# A helical minibinder against an archaeal ArsR regulator

The target was an ArsR family transcriptional regulator from Heimdallarchaeum, or possibly one domain of it. The site was mostly helical, with neighbouring loops and strands, and the binder was an 87-residue miniprotein.

Target sequence: MDLVIKDPEKIVEIAKVLSSTTRFKIIHLLKDKEMTISDLADEIRQTQANTSAQIKMIENVGLMANKYEPGDHGVKKLCKTKVSRIIIEI

Starting binder: QELSEDEKEELYEKIFDEVMEKNPPSEYDEEYFFDLMYNAYKILMDKFDDYDEDELEKYFDEMEAFFEKKFERLEKEYEEKKKKEKQ

All structures and binding changes here were computed from predicted interfaces, and none was measured. Each variant was built on and compared with the template, the best design up to that point.

At the start, the binder's helix 2 laid mainly aromatic side chains across the target's Gln48 to Asn60 stretch. Helix 3 offered mainly acidic ones to the target's Lys16 to Arg23 segment, Thr47 and Asn50.

## The surface around the target's Ala49

E31K/F34Y gave a predicted loss. Binder position 31 made no lasting contact as either residue. Tyr34 kept the phenylalanine's contacts with the target's Gln48, Ala49 and Ser52 and added a hydrogen bond to Gln48, while the binder's Phe60 lost the target's Ala53. The new bond may not have repaid the cost of stripping water from the hydroxyl.

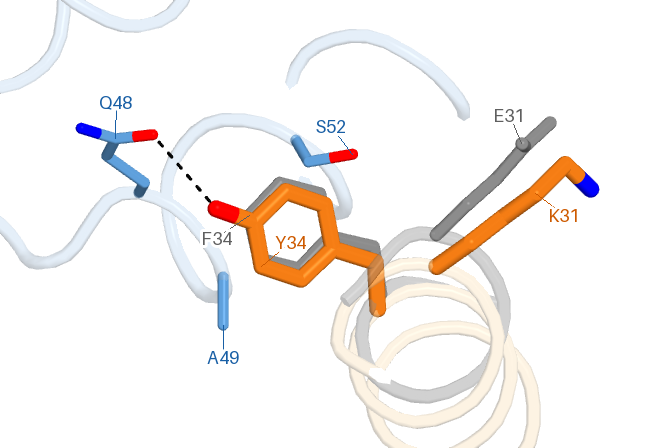
F34Y and E31K near the target's Gln48, Ala49 and Ser52, with old side chains gray, new ones orange and target residues blue. The close-ups each come from a single predicted structure, whose polar contacts are dashed; some don't hold up in repeat predictions, and the text doesn't count them.

F34L/E53D/F60K brought a large predicted loss, and the complex could not be modelled reliably. Two binder rings that had covered the target's Ala49 were gone, and the acid that had paired with its Arg23 was shortened. Either lost packing or lost reach could have been responsible.

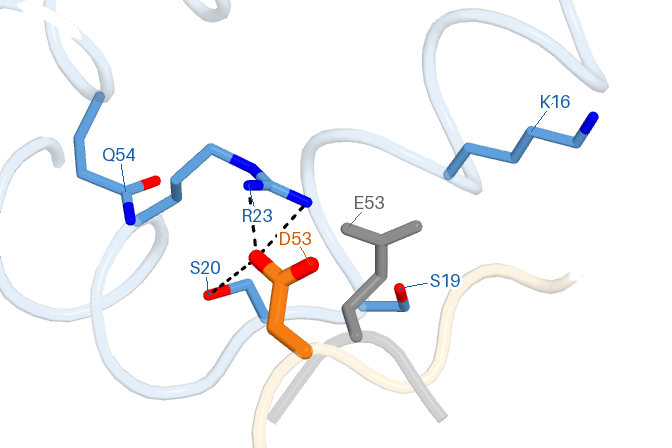
E53D beside the target's Lys16, Ser19, Ser20 and Arg23.

With F34Y/E64G, the prediction was a loss. The binder's Tyr34 again hydrogen-bonded to the target's Gln48, while Gly64 gave up the glutamate's packing and hydrogen bond with the target's Thr47. Tyrosine was common to this loss and the first, which cast suspicion on it without isolating it.

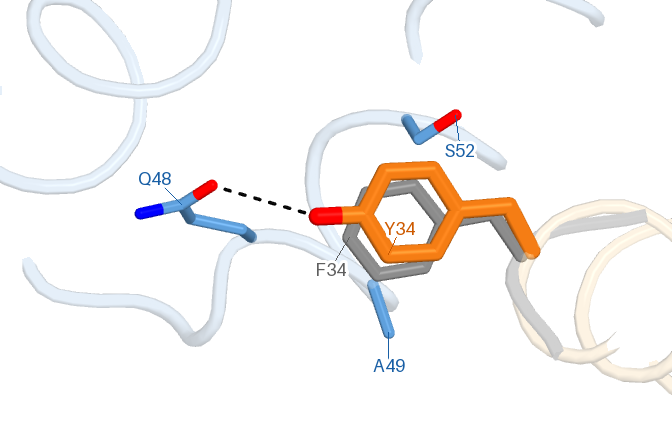
F34Y against the target's Gln48, Ala49 and Ser52.

E31K/E57Q/F60G/E64G produced a predicted gain and became the template. The binder's Gln57 still lay against the target's Thr22 and bonded to Asn50, but traded its hydrogen bond to Thr22 for one to Gln54. The glycines only grazed the target, and Lys31 had no persistent contact. Meanwhile the binder's Phe34 reached the target's Ile37, and its Met37 settled against Ala49 and Asn50. Removing bulk from helix 3 may have let the binder seat differently, though no single replacement could take the credit.

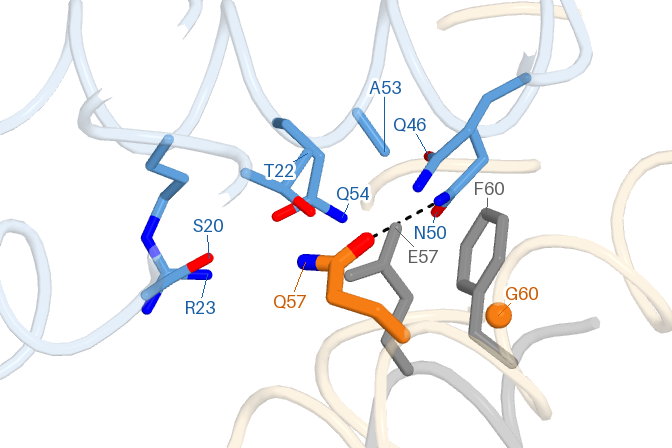
E57Q and F60G among the target's Thr22, Asn50, Ala53 and Gln54.

## The target's Thr47 loop, Arg23 and Met57

M45Q/D61R led to a predicted loss. The binder's Asp61 had hydrogen-bonded to both the side chain and backbone of the target's Thr47, whereas arginine kept only the contact with Gln46. A carboxylate can accept bonds from a hydroxyl and a backbone amide, which a guanidinium cannot. At binder position 45, polar glutamine merely brushed the target's Arg23 and Met57, where methionine had rested against Met57.

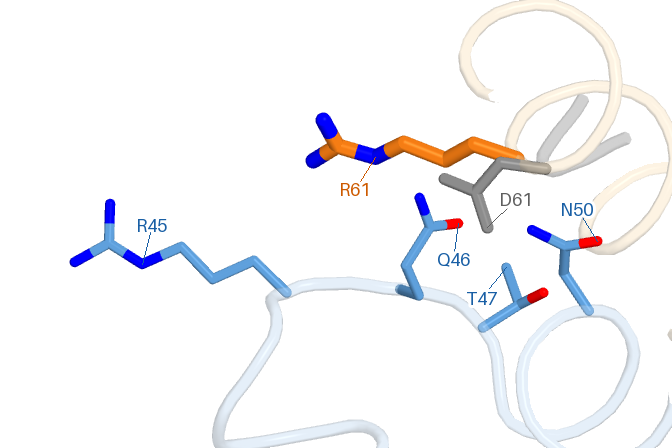
D61R beside the target's Arg45, Gln46, Thr47 and Asn50.

For Y41N/E53R the predicted loss was large, with no dependable binding mode. The binder's Tyr41 had covered the target's Gln54 and Met57, a surface probably too broad for asparagine. Replacing the binder's Glu53 with arginine also put a positive charge where there had been a salt bridge to the target's Arg23.

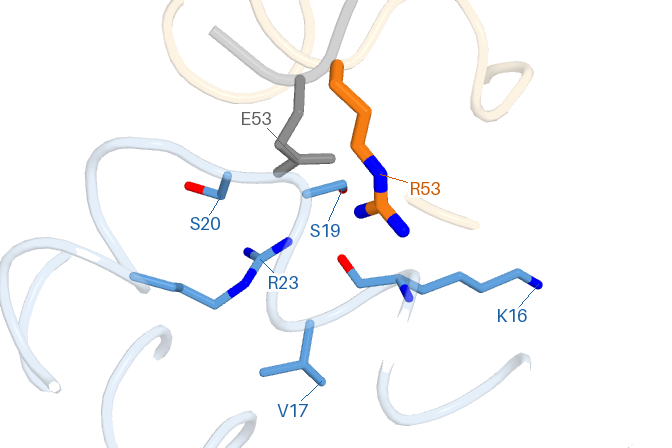
E53R near the target's Lys16, Ser20 and Arg23.

D35E/Y38K/D54A suffered a large predicted loss and could not be placed with confidence. The binder's Tyr38 had spanned the target's Ala53, Lys56 and Met57 and bonded to Asn60, so lysine both removed a ring and risked repelling Lys56. Alanine could not reproduce the hydrogen bond from the binder's Asp54 to the target's Thr21. The binder's Asp35, only loosely touching the target's Lys56, seemed the least likely source of trouble.

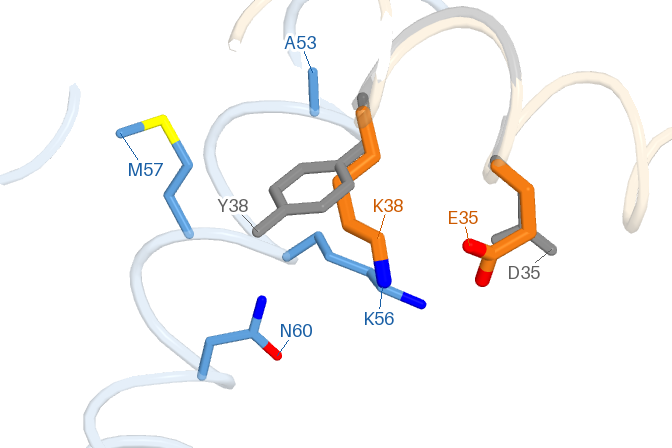
Y38K and D35E, laid onto the earlier design's pose, near the target's Ala53, Lys56, Met57 and Asn60.

F34Y/M45E/Q57R resulted in a large predicted loss. The binder's Tyr34 retained only Ser52 of the phenylalanine's target partners. Its Arg57 bonded to the target's Thr22 and, through backbone, Asn50, but left Gln54. The binder's Glu45 abandoned the target's Met57 for a salt bridge with Arg23, while Glu53 lost its own bridge and Asp54 its bond to the target's Thr21. The new ion pair thus appeared to come at the expense of established interactions.

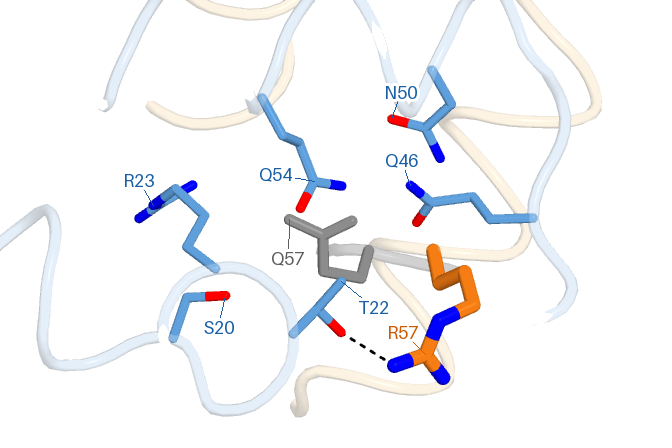
Q57R among the target's Thr22, Gln46, Asn50 and Gln54.

## From the target's Gln48 backbone to Thr22

F34M/E53K/D61G/E68R incurred a large predicted loss, leaving the binding mode uncertain. Besides the ring at position 34, it removed the binder acids facing the target's Arg23, Thr47 and the Gln48–Ala49 backbone. That backbone, at the start of a helix, had hydrogen-bonded to the binder's Glu68. Helix starts expose amide groups and generally favor a negative partner, so arginine was probably ill suited.

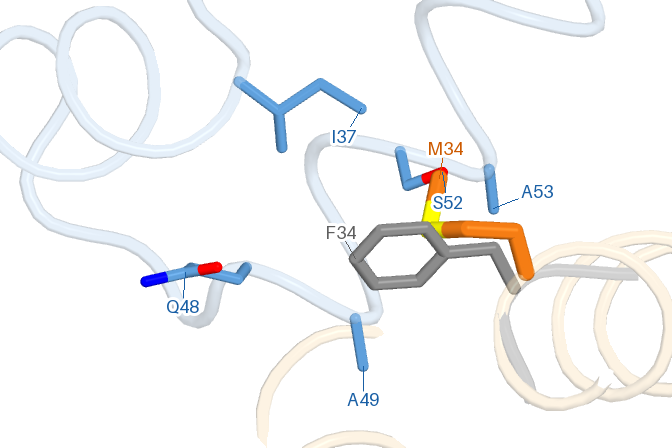
F34M, laid onto the earlier design's pose, beside the target's Ile37, Gln48, Ala49 and Ser52.

A large predicted loss followed F33P/M45V/E53R/Q57E, and no trustworthy complex emerged. Proline removed the binder's Phe33 contact with the target's Ala49 and may have distorted helix 2. Valine offered less reach toward the target's Met57, and arginine again confronted its Arg23. Q57E simply restored the starting residue, whose effect could not be separated from the rest.

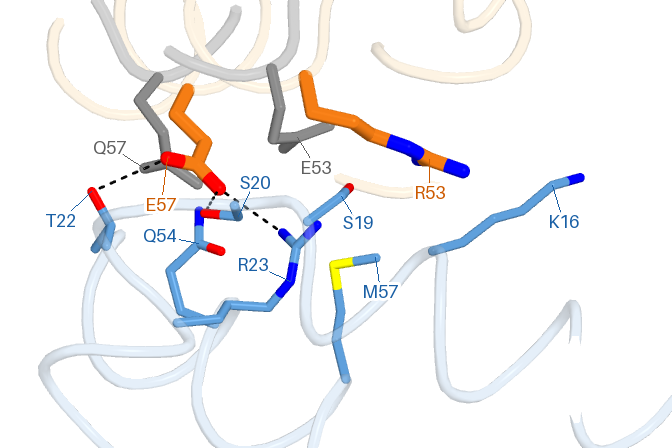
Q57E and E53R near the target's Lys16, Ser20, Thr22, Arg23 and Gln54.

M37S/Q57N/F66I yielded a predicted gain, and all three replacements were carried forward. The binder's shorter Asn57 gave up the target's Gln54 but hydrogen-bonded to Thr22, Gln46 and Asn50, suggesting that a compact amide fitted this polar cluster well. The binder's Ser37 kept the target's Ala49 and released Asn50, which Asp61 now touched. The binder's Tyr41 and Glu53 picked up the target's Ala53 and Lys16 respectively, although Phe34 lost Ala49. Binder position 66 stayed out of the interface.

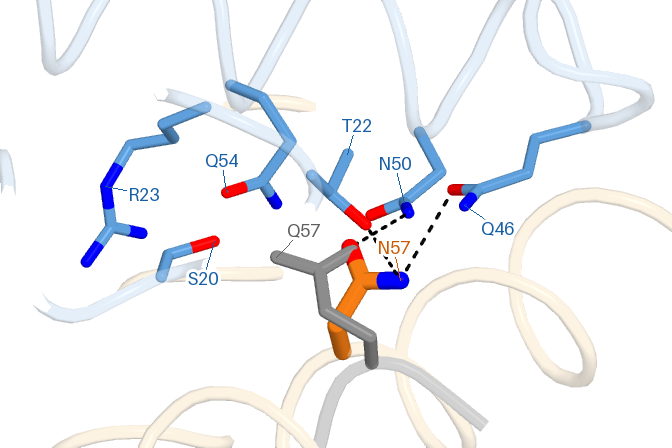
Q57N among the target's Thr22, Gln46, Asn50 and Gln54.

## The target's strands and the Thr47–Ala49 edge

E30F/A65G came out as a large predicted loss. The binder's Phe30 rested against the target's Val75, which glutamate had only skimmed, and Tyr41 gained a hydrogen bond to the target's Gln54. Binder position 65 remained in marginal contact with the target's Thr47. These contacts did not explain the loss, though glycine may have weakened helix 3.

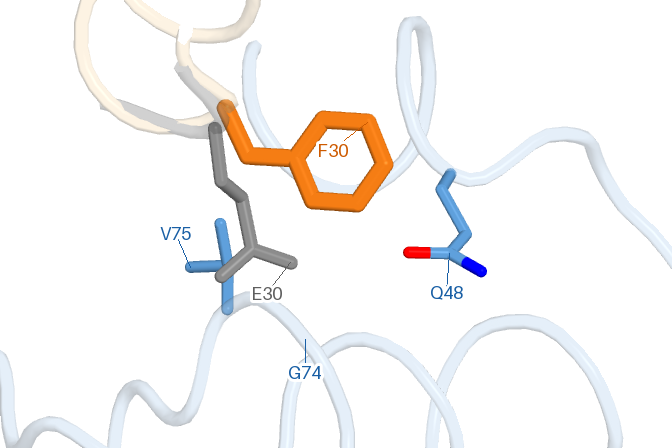
E30F beside the target's Gln48, Gly74 and Val75.

D61P/A65K caused a large predicted loss, with no reliable placement of the binder. Proline eliminated the hydrogen bonds from the binder's Asp61 to the target's Thr47 and probably disrupted helix 3. Lysine also added bulk and charge where the binder's Ala65 had lain close to that threonine.

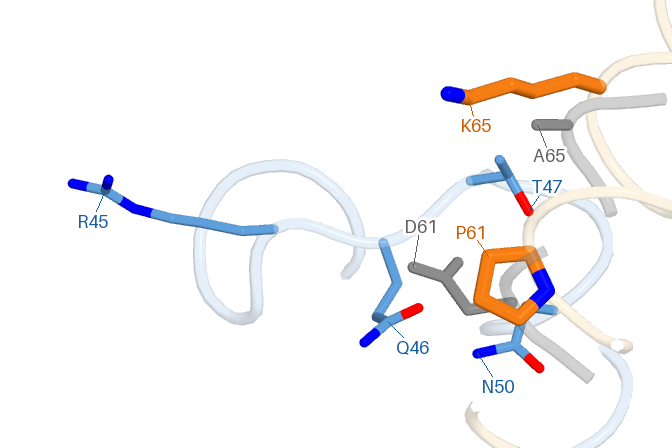
D61P and A65K near the target's Arg45, Gln46, Thr47 and Asn50.

The outcome of F33M/F34H/M45I/E68R was a large predicted loss and a poorly defined complex. The binder lost the phenylalanines that had met the target's Ala49, Ile37, Gln48 and Ser52, and the methionine against its Met57. Arginine once more displaced the acid at the target's Gln48–Ala49 backbone. The cost could not be divided among them.

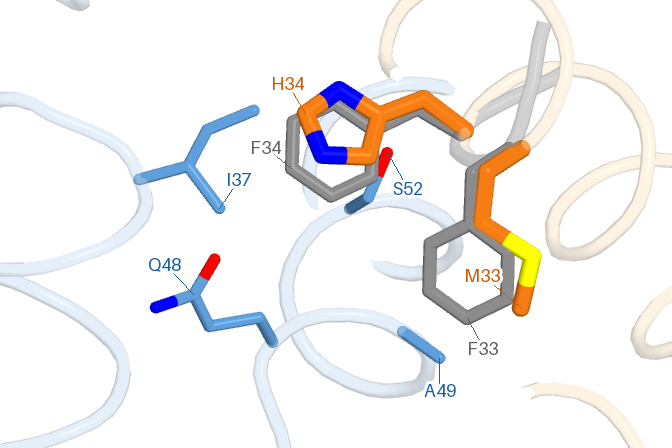
F34H and F33M near the target's Ile37, Gln48, Ala49 and Ser52.

D49P/E68D gave a predicted gain and became the template. The binder's Asp68 kept the hydrogen bonds to the target's Gln48–Ala49 backbone and now lay against Gln48 instead of Thr47. The binder's Glu30 engaged the target's Ile37 and Lys76 and bonded to the Lys77 backbone, while Phe34 left the target's Gln48 and Tyr38 its Ala53. The shorter acid may have shifted the binder toward the strands. Alternatively, the binder's Pro49, in a loop off the interface, may have helped by stiffening the fold.

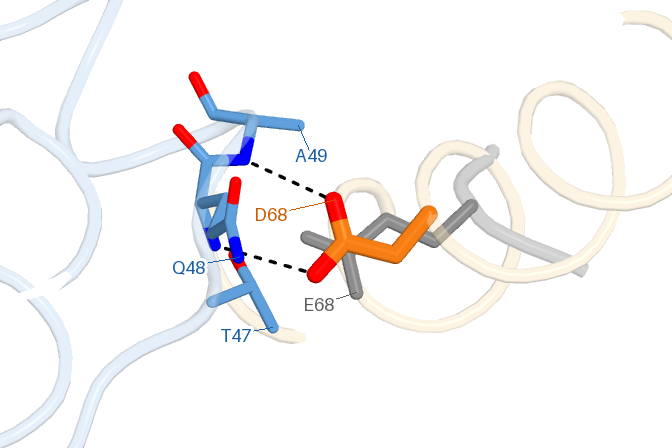
E68D beside the target's Thr47, Gln48 and Ala49.

## The target's Ile37 patch and Ala49–Asn50

F34M/E53K/G60F/E75L registered a large predicted loss. The binder's Met34 kept the phenylalanine's target partners, Ile37, Ser52, Ile55, Lys56 and Lys77, and Leu75 stayed against the target's His73. The restored binder Phe60 touched the target's Asn50 and Ala53. However, the binder's Lys53 lost the target's Lys16 and the Arg23 salt bridge, and its Phe33 lost Ala49. New polar contacts elsewhere, including a bridge from the binder's Asp35 to the target's Lys56, did not compensate. Charge reversal was a plausible cause, but was not tested alone.

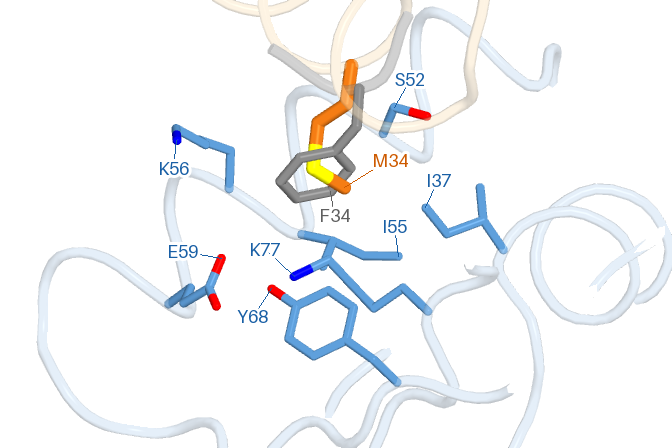
F34M among the target's Ile37, Ser52, Ile55, Lys56 and Lys77.

F33V/G64L was a large predicted loss. The binder's Val33 no longer reached the target's Ala49, while Leu64 pressed against Ala49 and Asn50 where glycine had left room. The binder's Glu30 lost its packing with the target's Ile37 and Lys76, and Lys31 lost the target's Tyr68. The leucine may have levered the binder away from the strands.

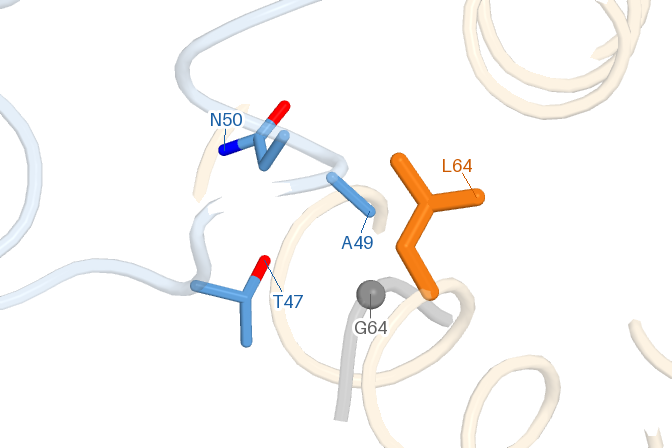
G64L against the target's Thr47, Ala49 and Asn50.

With S37V/G64T/E75M came a large predicted loss and no well-defined complex. Branched side chains, less favorable in helices than their unbranched counterparts, replaced small binder residues beside the target's Ala49 and may have crowded it. Methionine also removed the binder's charge next to the target's His73.

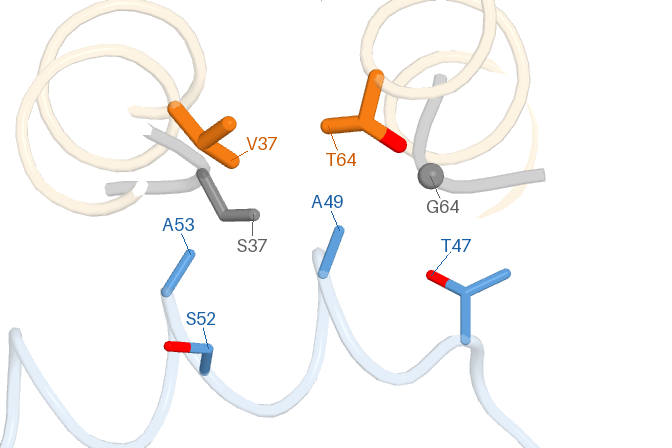
S37V and G64T near the target's Thr47, Ala49, Ser52 and Ala53.

## What this target wants from a binder

The best design carried E31K/M37S/D49P/E57N/F60G/E64G/F66I/E68D. It represented a large predicted gain over the start, and its interface was modelled with confidence.

Final binder: QELSEDEKEELYEKIFDEVMEKNPPSEYDEKYFFDLSYNAYKILMDKFPDYDEDELNKYGDEMGAIFDKKFERLEKEYEEKKKKEKQ

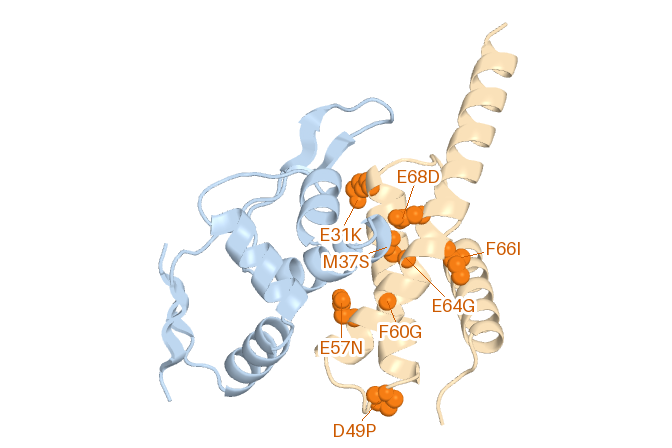
The whole final complex, with the target pale blue, the binder pale orange and side chains that differ from the start as orange spheres.

Every variant combined replacements, so the preferences at single positions are inferences. On helix 2, the predictions favored phenylalanine at 33 against the target's Ala49 and at 34 against its Ile37 and Ser52 to Lys56 surface. The binder's Tyr38, Tyr41 and Met45 covered the target's Met57, with the tyrosines also bonding to Asn60 and Gln54. The binder's Glu30 and Lys31 extended the interface onto the strands.

On helix 3, the predictions favored well-placed polar groups: Glu53 for the target's Arg23, Asp54 for Thr21, Asn57 for Thr22, Gln46 and Asn50, Asp61 for Thr47, and Asp68 for the Gln48–Ala49 backbone. Small residues at binder positions 37, 60 and 64 accompanied the predicted gains, plausibly by leaving room around the target's Ala49 and Asn50.

The predictions disfavored variants with positive charge at binder positions 53, 57, 61 or 68, replaced aromatics at 33, 34, 38 or 41, proline within the contact helices, or renewed bulk at 60 or 64. An added hydrogen bond or salt bridge was no guarantee of a predicted gain.